The target is an ankyrin repeat domain protein from unclassified viruses, and the binder is a nanobody, with both chains numbered straight through from the first residue shown.

Target sequence: MSAVQAIDAKKPLTTWDCTLAAEKGDLDQLRRLIDQGCPHNESASCQAAWRGDLATLQYLQAQGCAWTESTSAFAVAGNHFEALKWLVSQGCPIGMTTLNEVMAQNNTEMTLWVRNRIRSALQ
Starting nanobody: QVQLQESGGGLVQPGGSLRLSCAASGRISSNSRMSWFRQAPGKEREFVATAVGGAGITFYADSVQGRFTVSRDNAKNTVYLQMNSLKPEDTAVYYCAITNLLRGGDVLDYWGQGTQVTVSS

Backbone model:
């Protein structure tokens, strides 16, 4: 704790600090950063989604971290169908960015699921 | 097993442009993250831009948003960084990195050797 804080204490915390913790799957570090007032944006949730890391996604949701369509698309990019379904069930946006990514991943089941969700949302 | 080779660095005047390339040898998964970082003398390495996934979803550091564009060509295992409206503050060694997800949630990073970008009158 304190040695890591001393290394980082010379500069302000940025959204990348939270994003990197999420990218590494270091939920303990992410909690410490947010307790210190580290700013966060959708990039942290995107990295957790890319990892398929539901525990981190749930924590970030509880902290009010922003989700965008990119968050859903990152779950697809990481090939995490369960994370994608959970995100959408919690209101995470889904649209053309997500569809383009799932088609690029050549995953038929996920593609059909995404297409159906987007079609339903447009109606 | 993945080896990265950056190219395209050089000396440019403020307001100028450069295009960096990073070619990877070996197999690169479509779900990998291909990123650019930079390190100025006496400073810590900092994130610049990333491209993720088969369609190339992108994110940028605030300091380069609107000036730099990252893209990836998965068929060529190559990531590019188009740098426009360059400023002296962009002077740094630019590193390419590829991050793969491993089973169990760990990540495996591969780094290039870096290419120097100098923005000076």
């Amino acid at each position: 704790m304190s040695a890591v804080q001393a290394i980082d204490a010379k500069k302000p915390l940025t959204t990348w600090d939270c994003t990197l913790a999420a990218e590494k799957g270091d939920l303990d570090q992410l909690r410490r950063l947010i307790d210190q007032g580290c700013p966060h944006n959708e990039s942290a949730s995107c990295q957790a989604a890319w990892r398929g890391d539901l525990a981190t996604l749930q924590y970030l949701q509880a902290q009010g971290c922003a989700w965008t369509e990119s968050t859903s698309a990152f779950a697809v990019a990481g090939n995490h169908f369960e994370a994608l379904k959970w995100l959408v069930s919690q209101g995470c946006p889904i649209g053309m960015t997500t569809l383009n990514e799932v088609m690029a991943q050549n995953n038929t089941e996920m593609t059909l699921w995404v297409r159906n969700r987007i079609r339903s949302a447009l109606q | 097993q993945v080896q990265l080779q950056e190219s395209g660095g050089g000396l440019v005047q403020p307001g100028g442009s450069l295009r960096l390339s990073c070619a990877a040898s070996g197999r690169i998964s479509s779900n990998s993250r291909m990123s650019w970082f930079r390190q100025a003398p006496g400073k810590e390495r900092e994130f610049v831009a990333t491209a993720v996934g088969g369609a190339g979803i992108t994110f940028y550091a605030d300091s380069v948003q609107g000036r730099f564009t990252v893209s990836r060509d998965n068929a060529k295992n190559t990531v590019y960084l188009q740098m426009n409206s360059l400023k002296p503050e962009d002077t740094a060694v630019y590193y390419c990195a590829i991050t793969n997800l491993l089973r169990g949630g760990d990540v495996l990073d591969y780094w290039g050797q870096g290419t120097q970008v100098t923005v000076s009158s």

Every structure and outcome below is a prediction model's opinion of the interface; nothing here has been measured at the bench.

Trial 1. Flagging F59H — probably looser than the baseline, which here is the starting design, so the swap is dropped. Phe59 sits in CDR2, where its ring lies against the target's Glu42, Ser43, Cys46 and Phe74. With His59 the model no longer places the side chain with confidence, so there are no new contacts to compare. A likely reason is polarity: histidine is a more polar ring than phenylalanine, and part of this surface is greasy.

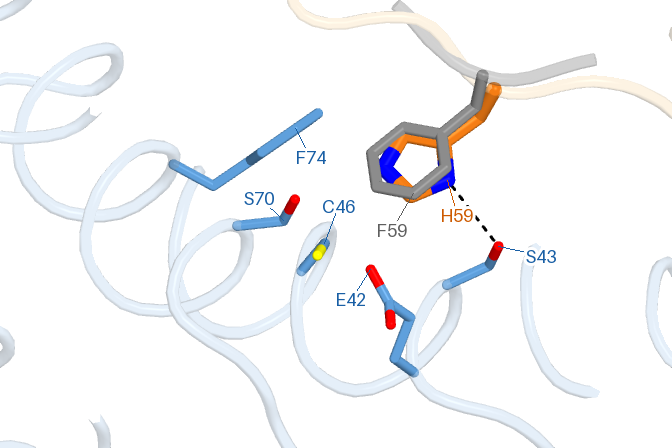
F59H, with the old side chain in gray, the new one in orange and the target's Glu42, Ser43, Cys46, Ser70 and Phe74 in blue. These views use one predicted model apiece and draw its polar contacts as dashes; some don't hold up in repeat predictions, and the text doesn't count them.

Trial 2. The thing to know about G54V + D106W is that the pair is predicted to leave the interaction with the target about as it was. The baseline stays. In CDR2, Val54 keeps the backbone hydrogen bond that Gly54 makes to the target's Glu101, and its new side chain reaches Ala104. In CDR3, Asp106 has only a marginal contact with Arg51, and Trp106 finds no lasting partner. Nearby, the binder's Val52 gains Ala77 while Ser30 loses its hydrogen bond to Gln105. The pair can't say whether one swap hides the effect of the other.

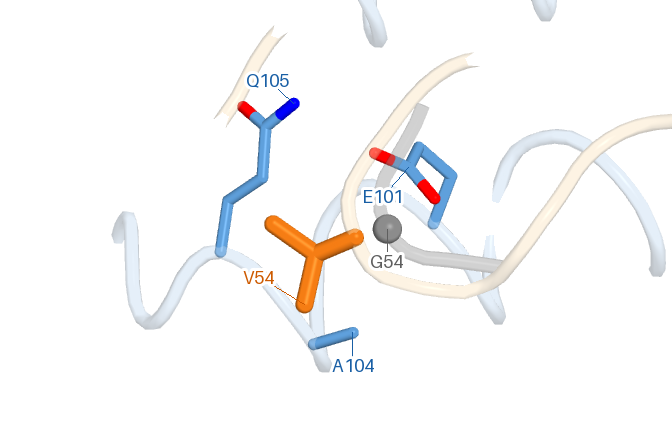
G54V, the CDR2 half of the pair, beside the target's Glu101, Ala104 and Gln105.

Trial 3. When N31D + G105N is modeled, the complex with the target is predicted to be destabilized, and the baseline is kept. Both original residues work through their backbones: Asn31 in CDR1 hydrogen-bonds to the target's Trp50, and Gly105 in CDR3 to Arg51. Neither replacement gets a placement the model trusts. Asn105 puts a side chain where there was none, which may disturb that part of the loop, but the blame can't be divided between the two.

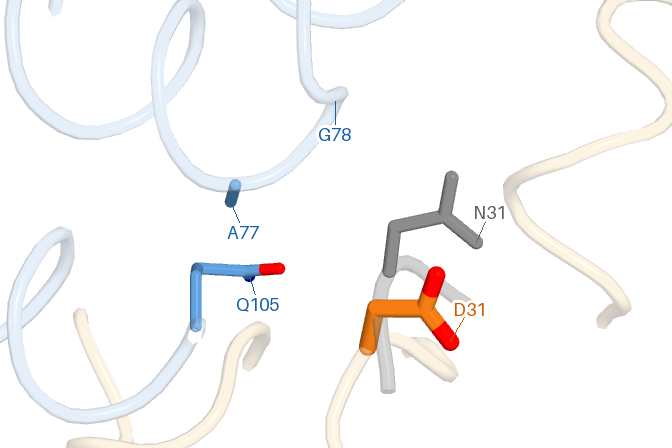
N31D, the CDR1 half of the pair, near the target's Ala77, Gly78 and Gln105.

Trial 4. Carrying N31W + G54F, the binder is predicted to bind far worse than the baseline, so neither swap goes forward. The positions are the CDR1 and CDR2 residues whose backbones bond to the target's Trp50 and Glu101. With two large aromatic rings added, the model can't settle either residue. Sheer bulk is the simplest guess, though the trial doesn't show which ring does the harm.

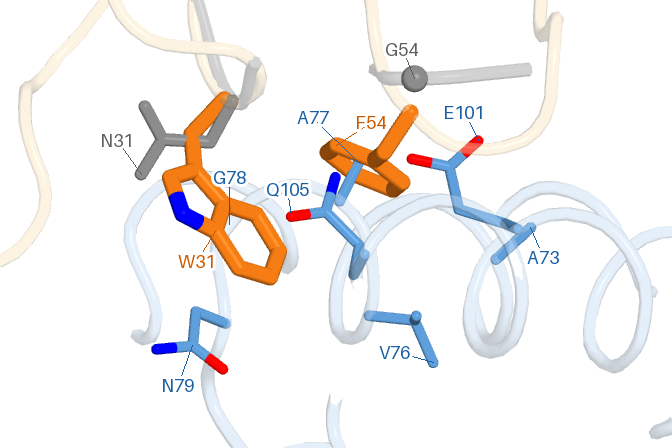
G54F and N31W laid onto the earlier design's pose, with the target's Ala73, Val76, Ala77, Gly78, Asn79, Glu101 and Gln105.

Trial 5. Flagging R33P — probably much looser than the baseline, which is unchanged. Arg33 is a busy CDR1 residue: it forms a salt bridge with the target's Glu23, hydrogen-bonds to Gln47 and rests against Trp50. Pro33 has no dependable placement in the model. Its side chain can't hydrogen-bond, so the link to Gln47 has no obvious substitute.

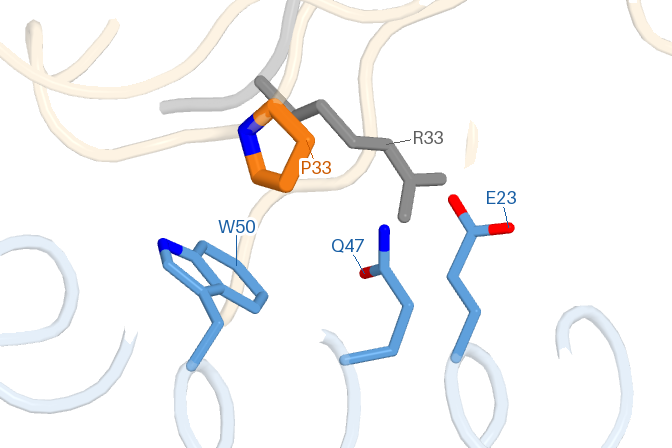
R33P facing the target's Glu23, Gln47 and Trp50.

Trial 6. The thing to know about V107Q is that it is predicted to leave the interaction with the target essentially alone; the baseline stays. Val107, in CDR3, has slight contact with the target's Glu23 and Arg51. Gln107 touches more residues, adding Lys24 and Trp50, but each just as lightly. Elsewhere Phe59 loses Cys46, and the binder's Asp109 no longer sits close to the like-charged Glu23. Swapping one loosely engaged side chain for another plausibly changes little.

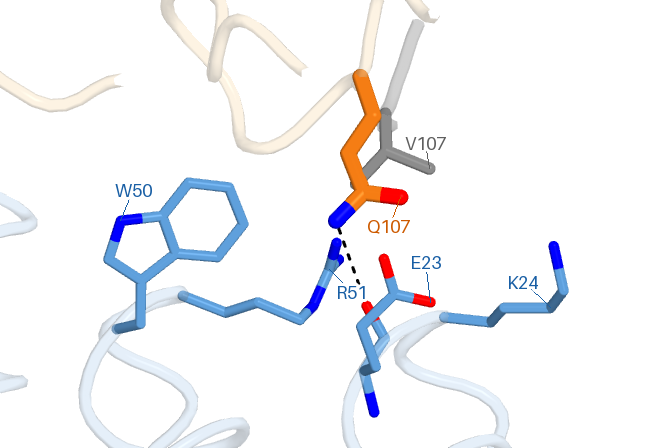
V107Q near the target's Glu23, Lys24, Trp50 and Arg51.

Trial 7. When T99P is modeled, the complex with the target is predicted to be strongly destabilized, and the swap is dropped. Thr99, in CDR3, lies against the target's Trp50. Pro99 isn't confidently positioned, so that contact can't be counted on. Proline's ring stiffens the backbone, and the loop may not tolerate that here.

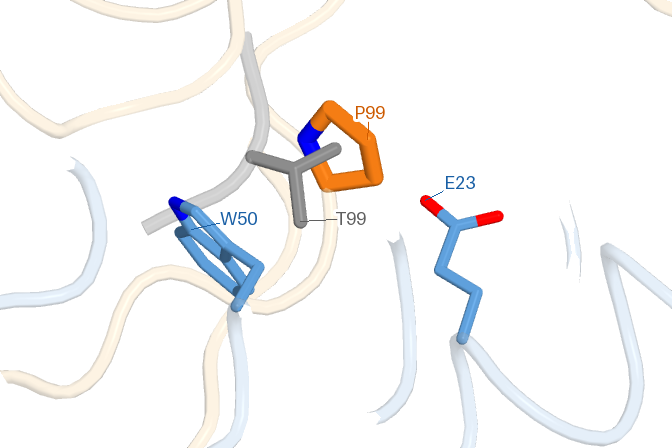
T99P beside the target's Glu23 and Trp50.

Trial 8. Carrying G105P, the binder is predicted to bind far worse than the baseline, which remains the starting design. Gly105 has no side chain to offer; its contribution is a backbone hydrogen bond to the target's Arg51. Once it becomes Pro105, the model has no trusted position for it. Going from the most flexible residue to the most rigid probably costs the loop the shape that bond needs.

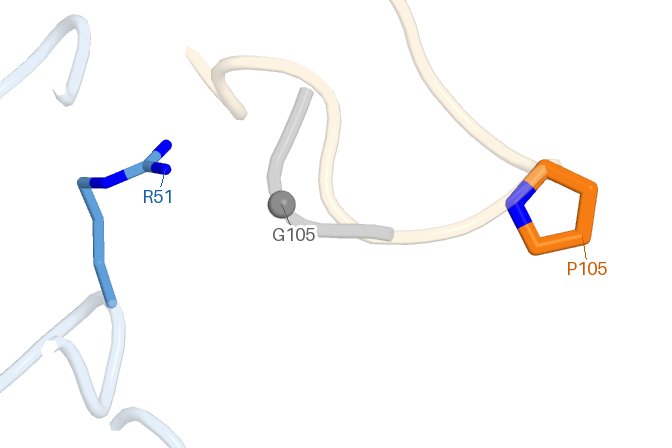
G105P laid onto the earlier design's pose, with the target's Arg51.

Trial 9. Flagging N31R + F59T — probably indistinguishable from the baseline, so neither swap is kept. Arg31 holds the backbone bond to the target's Trp50 and adds plenty: side-chain hydrogen bonds to Gln105 and the backbone of Ala77, plus contact with Asn79. Thr59 is a smaller presence than Phe59, keeping Phe74 and hydrogen-bonding to Ser43. Meanwhile Thr99 loses Trp50 and Gly105 loses its bond to Arg51. Gains in CDR1 may be paying for losses elsewhere, but the pair doesn't prove it.

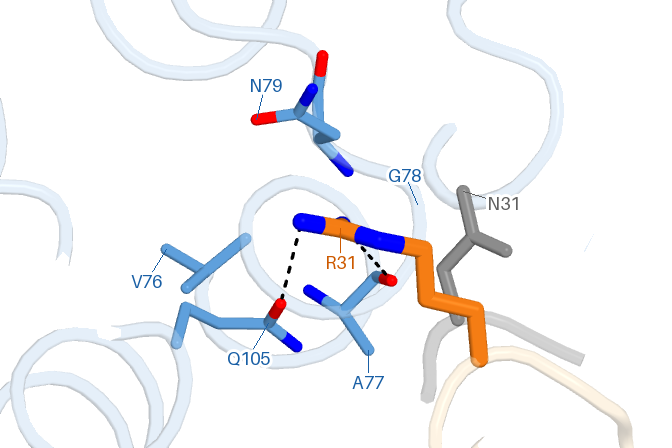
N31R, the CDR1 half of the pair, with the target's Val76, Ala77, Gly78, Asn79 and Gln105.

Trial 10. The thing to know about D106S is that it is predicted to leave the interaction with the target much as it was, and the baseline holds. Asp106 in CDR3 only grazes the target's Arg51, and Ser106 does the same. Removing a negative charge beside an arginine might be expected to cost something, but the contact is probably too slight to matter. Changes elsewhere are mixed, with Phe59 losing Cys46 and Phe74 while Ile57 gains Thr97.

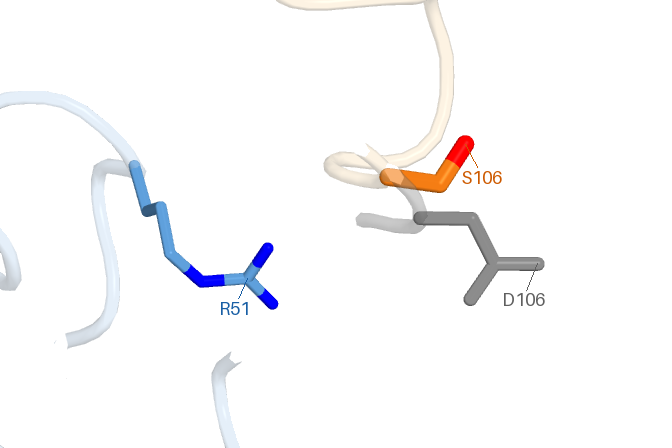
D106S next to the target's Arg51.

Trial 11. When G54V is modeled, the complex with the target is predicted to be stabilized, and the swap becomes part of the baseline. This is the CDR2 change from trial 2, now without Trp106. Val54 retains the backbone bond to the target's Glu101 and lays its side chain on Ala104 and Gln105, while Val52 picks up Ala77. Some contacts of Ser30 and Phe59 drop out. A modest greasy side chain probably fills space that glycine leaves empty. Comparing the two trials suggests that Trp106 cancels the benefit.

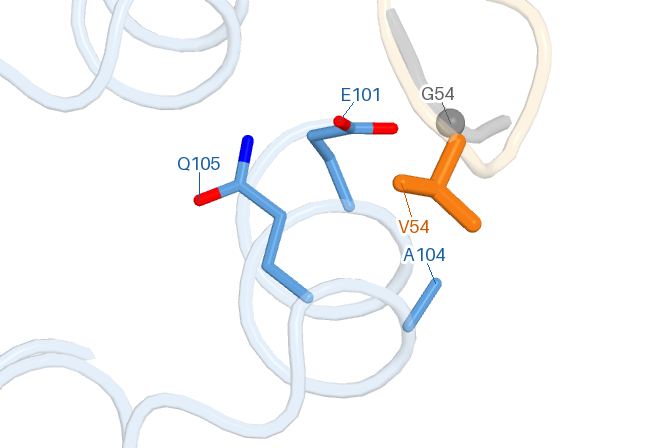
G54V on its own, with the target's Glu101, Ala104 and Gln105.

Trial 12. Carrying G53A, the binder is predicted to bind far worse than the baseline, which stays with Val54. Gly53 is the CDR2 neighbor of that residue and only skims the target's Ala77 and Glu101. Those faint contacts don't explain so large a drop, and Ala53 has no confident placement to inspect. Perhaps the loop needs glycine's flexibility at this point.

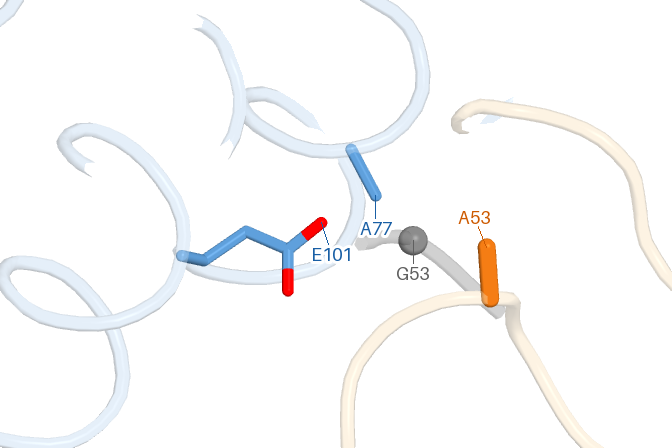
G53A near the target's Ala77 and Glu101.

Trial 13. Flagging G105A — probably looser than the baseline, so Gly105 stays. Even this smallest of side chains in CDR3 leaves only a glancing contact with the target's Arg51, where the glycine makes a backbone hydrogen bond. As with proline, a less flexible backbone is a reasonable suspect.

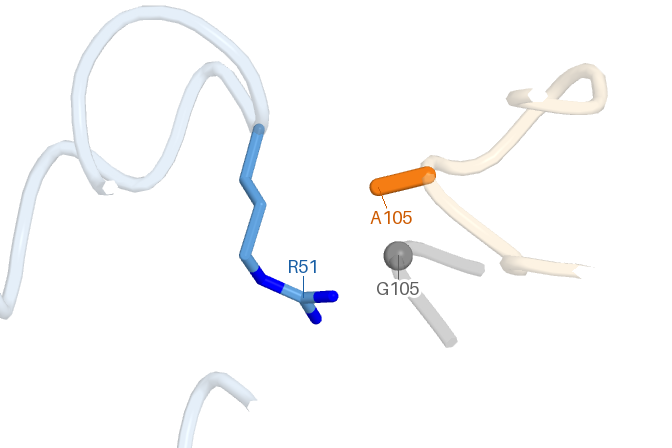
G105A beside the target's Arg51.

Trial 14. The thing to know about N31Q + F59M is that the pair is predicted to strengthen the interaction with the target, and both swaps join the baseline. In CDR1, Gln31 keeps the backbone bond to the target's Trp50, and its side chain now hydrogen-bonds to the backbone of Gly78. In CDR2, Met59 sits against Ser43, Cys46 and Phe74, where Phe59 had been touching only Glu42 and Ser43. Methionine is greasy and flexible, which suits Cys46 and Phe74, but the credit belongs to the pair.

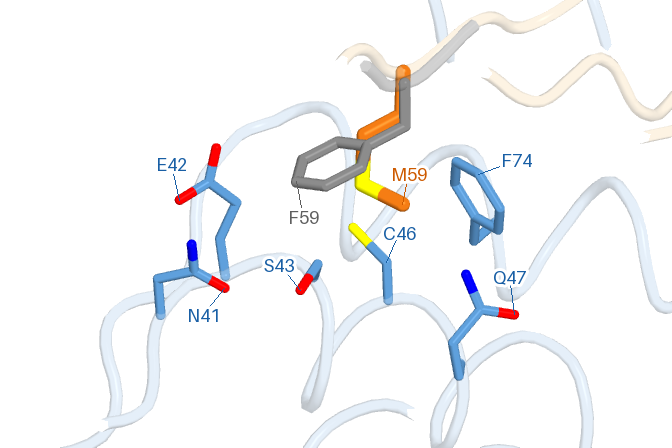
F59M, the CDR2 half of the pair, among the target's Asn41, Glu42, Ser43, Cys46, Gln47 and Phe74.

Trial 15. When I57R + T58S is modeled, the complex with the target is predicted to be strongly destabilized, and the baseline is untouched. Ile57 is a CDR2 residue nestled against the target's Ala73, Phe74, Thr97 and Glu101; its neighbor Thr58 has no lasting contact. Neither replacement is confidently placed. Arg57 puts a charge into a mostly greasy spot, a likely problem even with Glu101 nearby, though the trial doesn't separate it from Ser58.

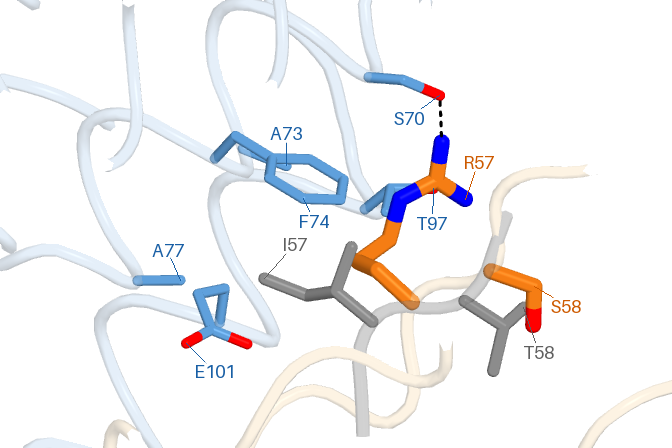
I57R and T58S with the target's Ser70, Ala73, Phe74, Ala77, Thr97 and Glu101.

Trial 16. Carrying M59Q + L101I, the binder is predicted to bind far worse than the baseline, so Met59 and Leu101 remain. The local contacts don't account for it. Gln59 touches the same target residues as Met59 and adds hydrogen bonds to Ser43 and Gln47, and Ile101 in CDR3 still rests on Trp50 and Arg51. What disappears is nearby: Val107's contact with Trp50 and Asp109's salt bridge with Lys24. The greater polarity of Gln59 may contribute, but the pair leaves that open.

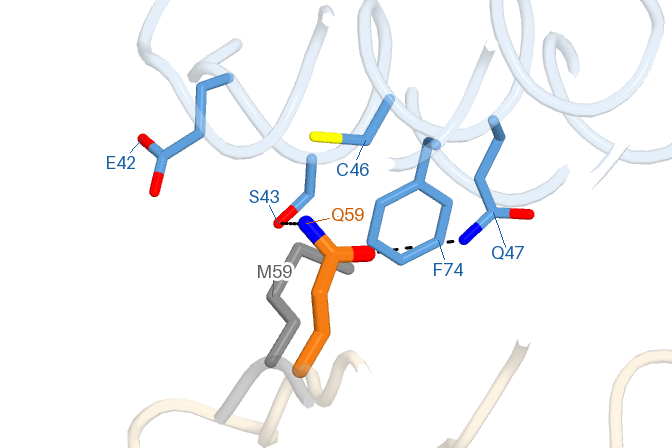
M59Q, the CDR2 half of the pair, with the target's Glu42, Ser43, Cys46, Gln47 and Phe74.

Trial 17. Flagging Q31S + V54K — probably indistinguishable from the baseline, which keeps Gln31 and Val54. Ser31 holds the backbone bond to the target's Trp50 but loses the side-chain bond to Gly78, as expected of something so short. Lys54 reproduces all of Val54's contacts, and the neighboring Ala55 gains Asn100. Any separate effects of the two swaps can't be told apart.

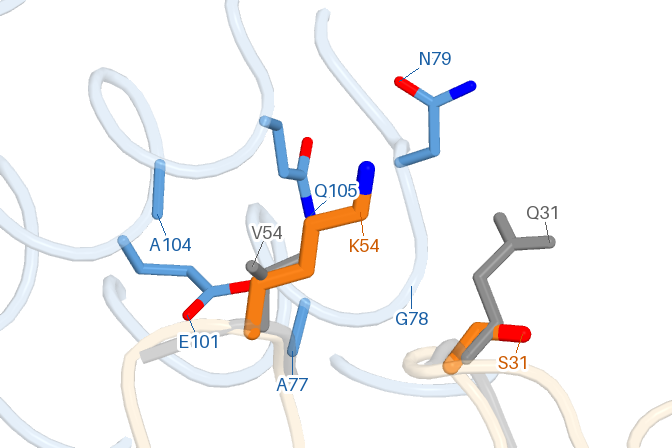
V54K and Q31S with the target's Ala77, Gly78, Asn79, Glu101, Ala104 and Gln105.

Trial 18. The thing to know about R33Q is that it is predicted to strengthen the interaction with the target, and it enters the baseline. Gln33 gives up the salt bridge with the target's Glu23 yet keeps the hydrogen bond to Gln47 and the contact with Trp50. The contact list alone would suggest a loss. One possible reason is that a neutral side chain pays less than a charged one to shed its water at an interface.

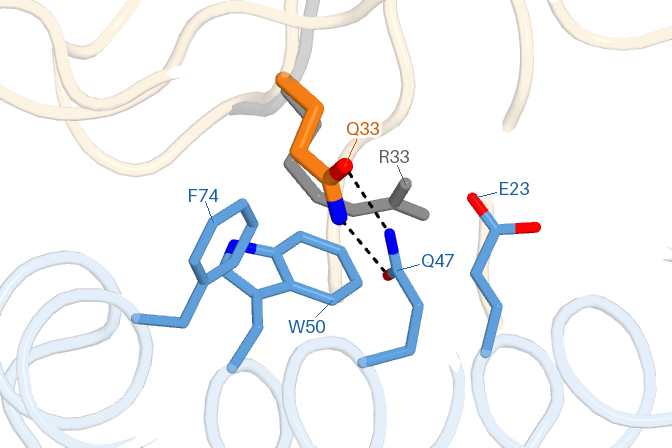
R33Q facing the target's Glu23, Gln47, Trp50 and Phe74.

The best design overall therefore carries N31Q + R33Q + G54V + F59M, and is predicted to bind far better than the starting nanobody.

Final nanobody: QVQLQESGGGLVQPGGSLRLSCAASGRISSQSQMSWFRQAPGKEREFVATAVGVAGITMYADSVQGRFTVSRDNAKNTVYLQMNSLKPEDTAVYYCAITNLLRGGDVLDYWGQGTQVTVSS

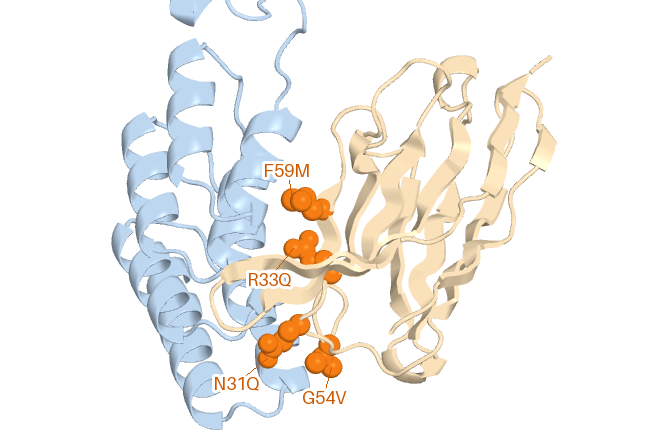
The whole final complex, with the target in pale blue, the binder in pale orange and the side chains that differ from the start as orange spheres.

For the next binder against this target, the predictions favor three connected patches. The first surrounds the target's Trp50, which meets the binder's residues 31, 33, 99, 101 and 107. Position 33 does best with a neutral side chain that can still hydrogen-bond to Gln47; glutamine beats arginine, and proline fails badly. At 31, glutamine is the choice to start from, though its gain came alongside Met59. Aspartate and tryptophan appeared there only in losing pairs.

The second patch is the greasy ground around Phe74, Ala73, Ala77 and Cys46. Keep Ile57, and give position 59 a flexible, greasy side chain such as methionine. Histidine there looks worse, and glutamine fell sharply in company with L101I. At 54, valine helps by reaching Ala104 and Gln105; lysine held level only alongside Ser31, and phenylalanine was tried only in a pair that failed.

The third need is backbone freedom. Gly53 and Gly105 should stay glycine, since even alanine hurts at both, and proline should be kept out of 99 and 105. Positions 106 and 107 look more forgiving, although Trp106 seems to cost something. Phe37 and Phe47 against Trp16, and Glu44 with Lys11, are present in the starting and final models but were never varied, so keeping them is a cautious default, not a tested lesson.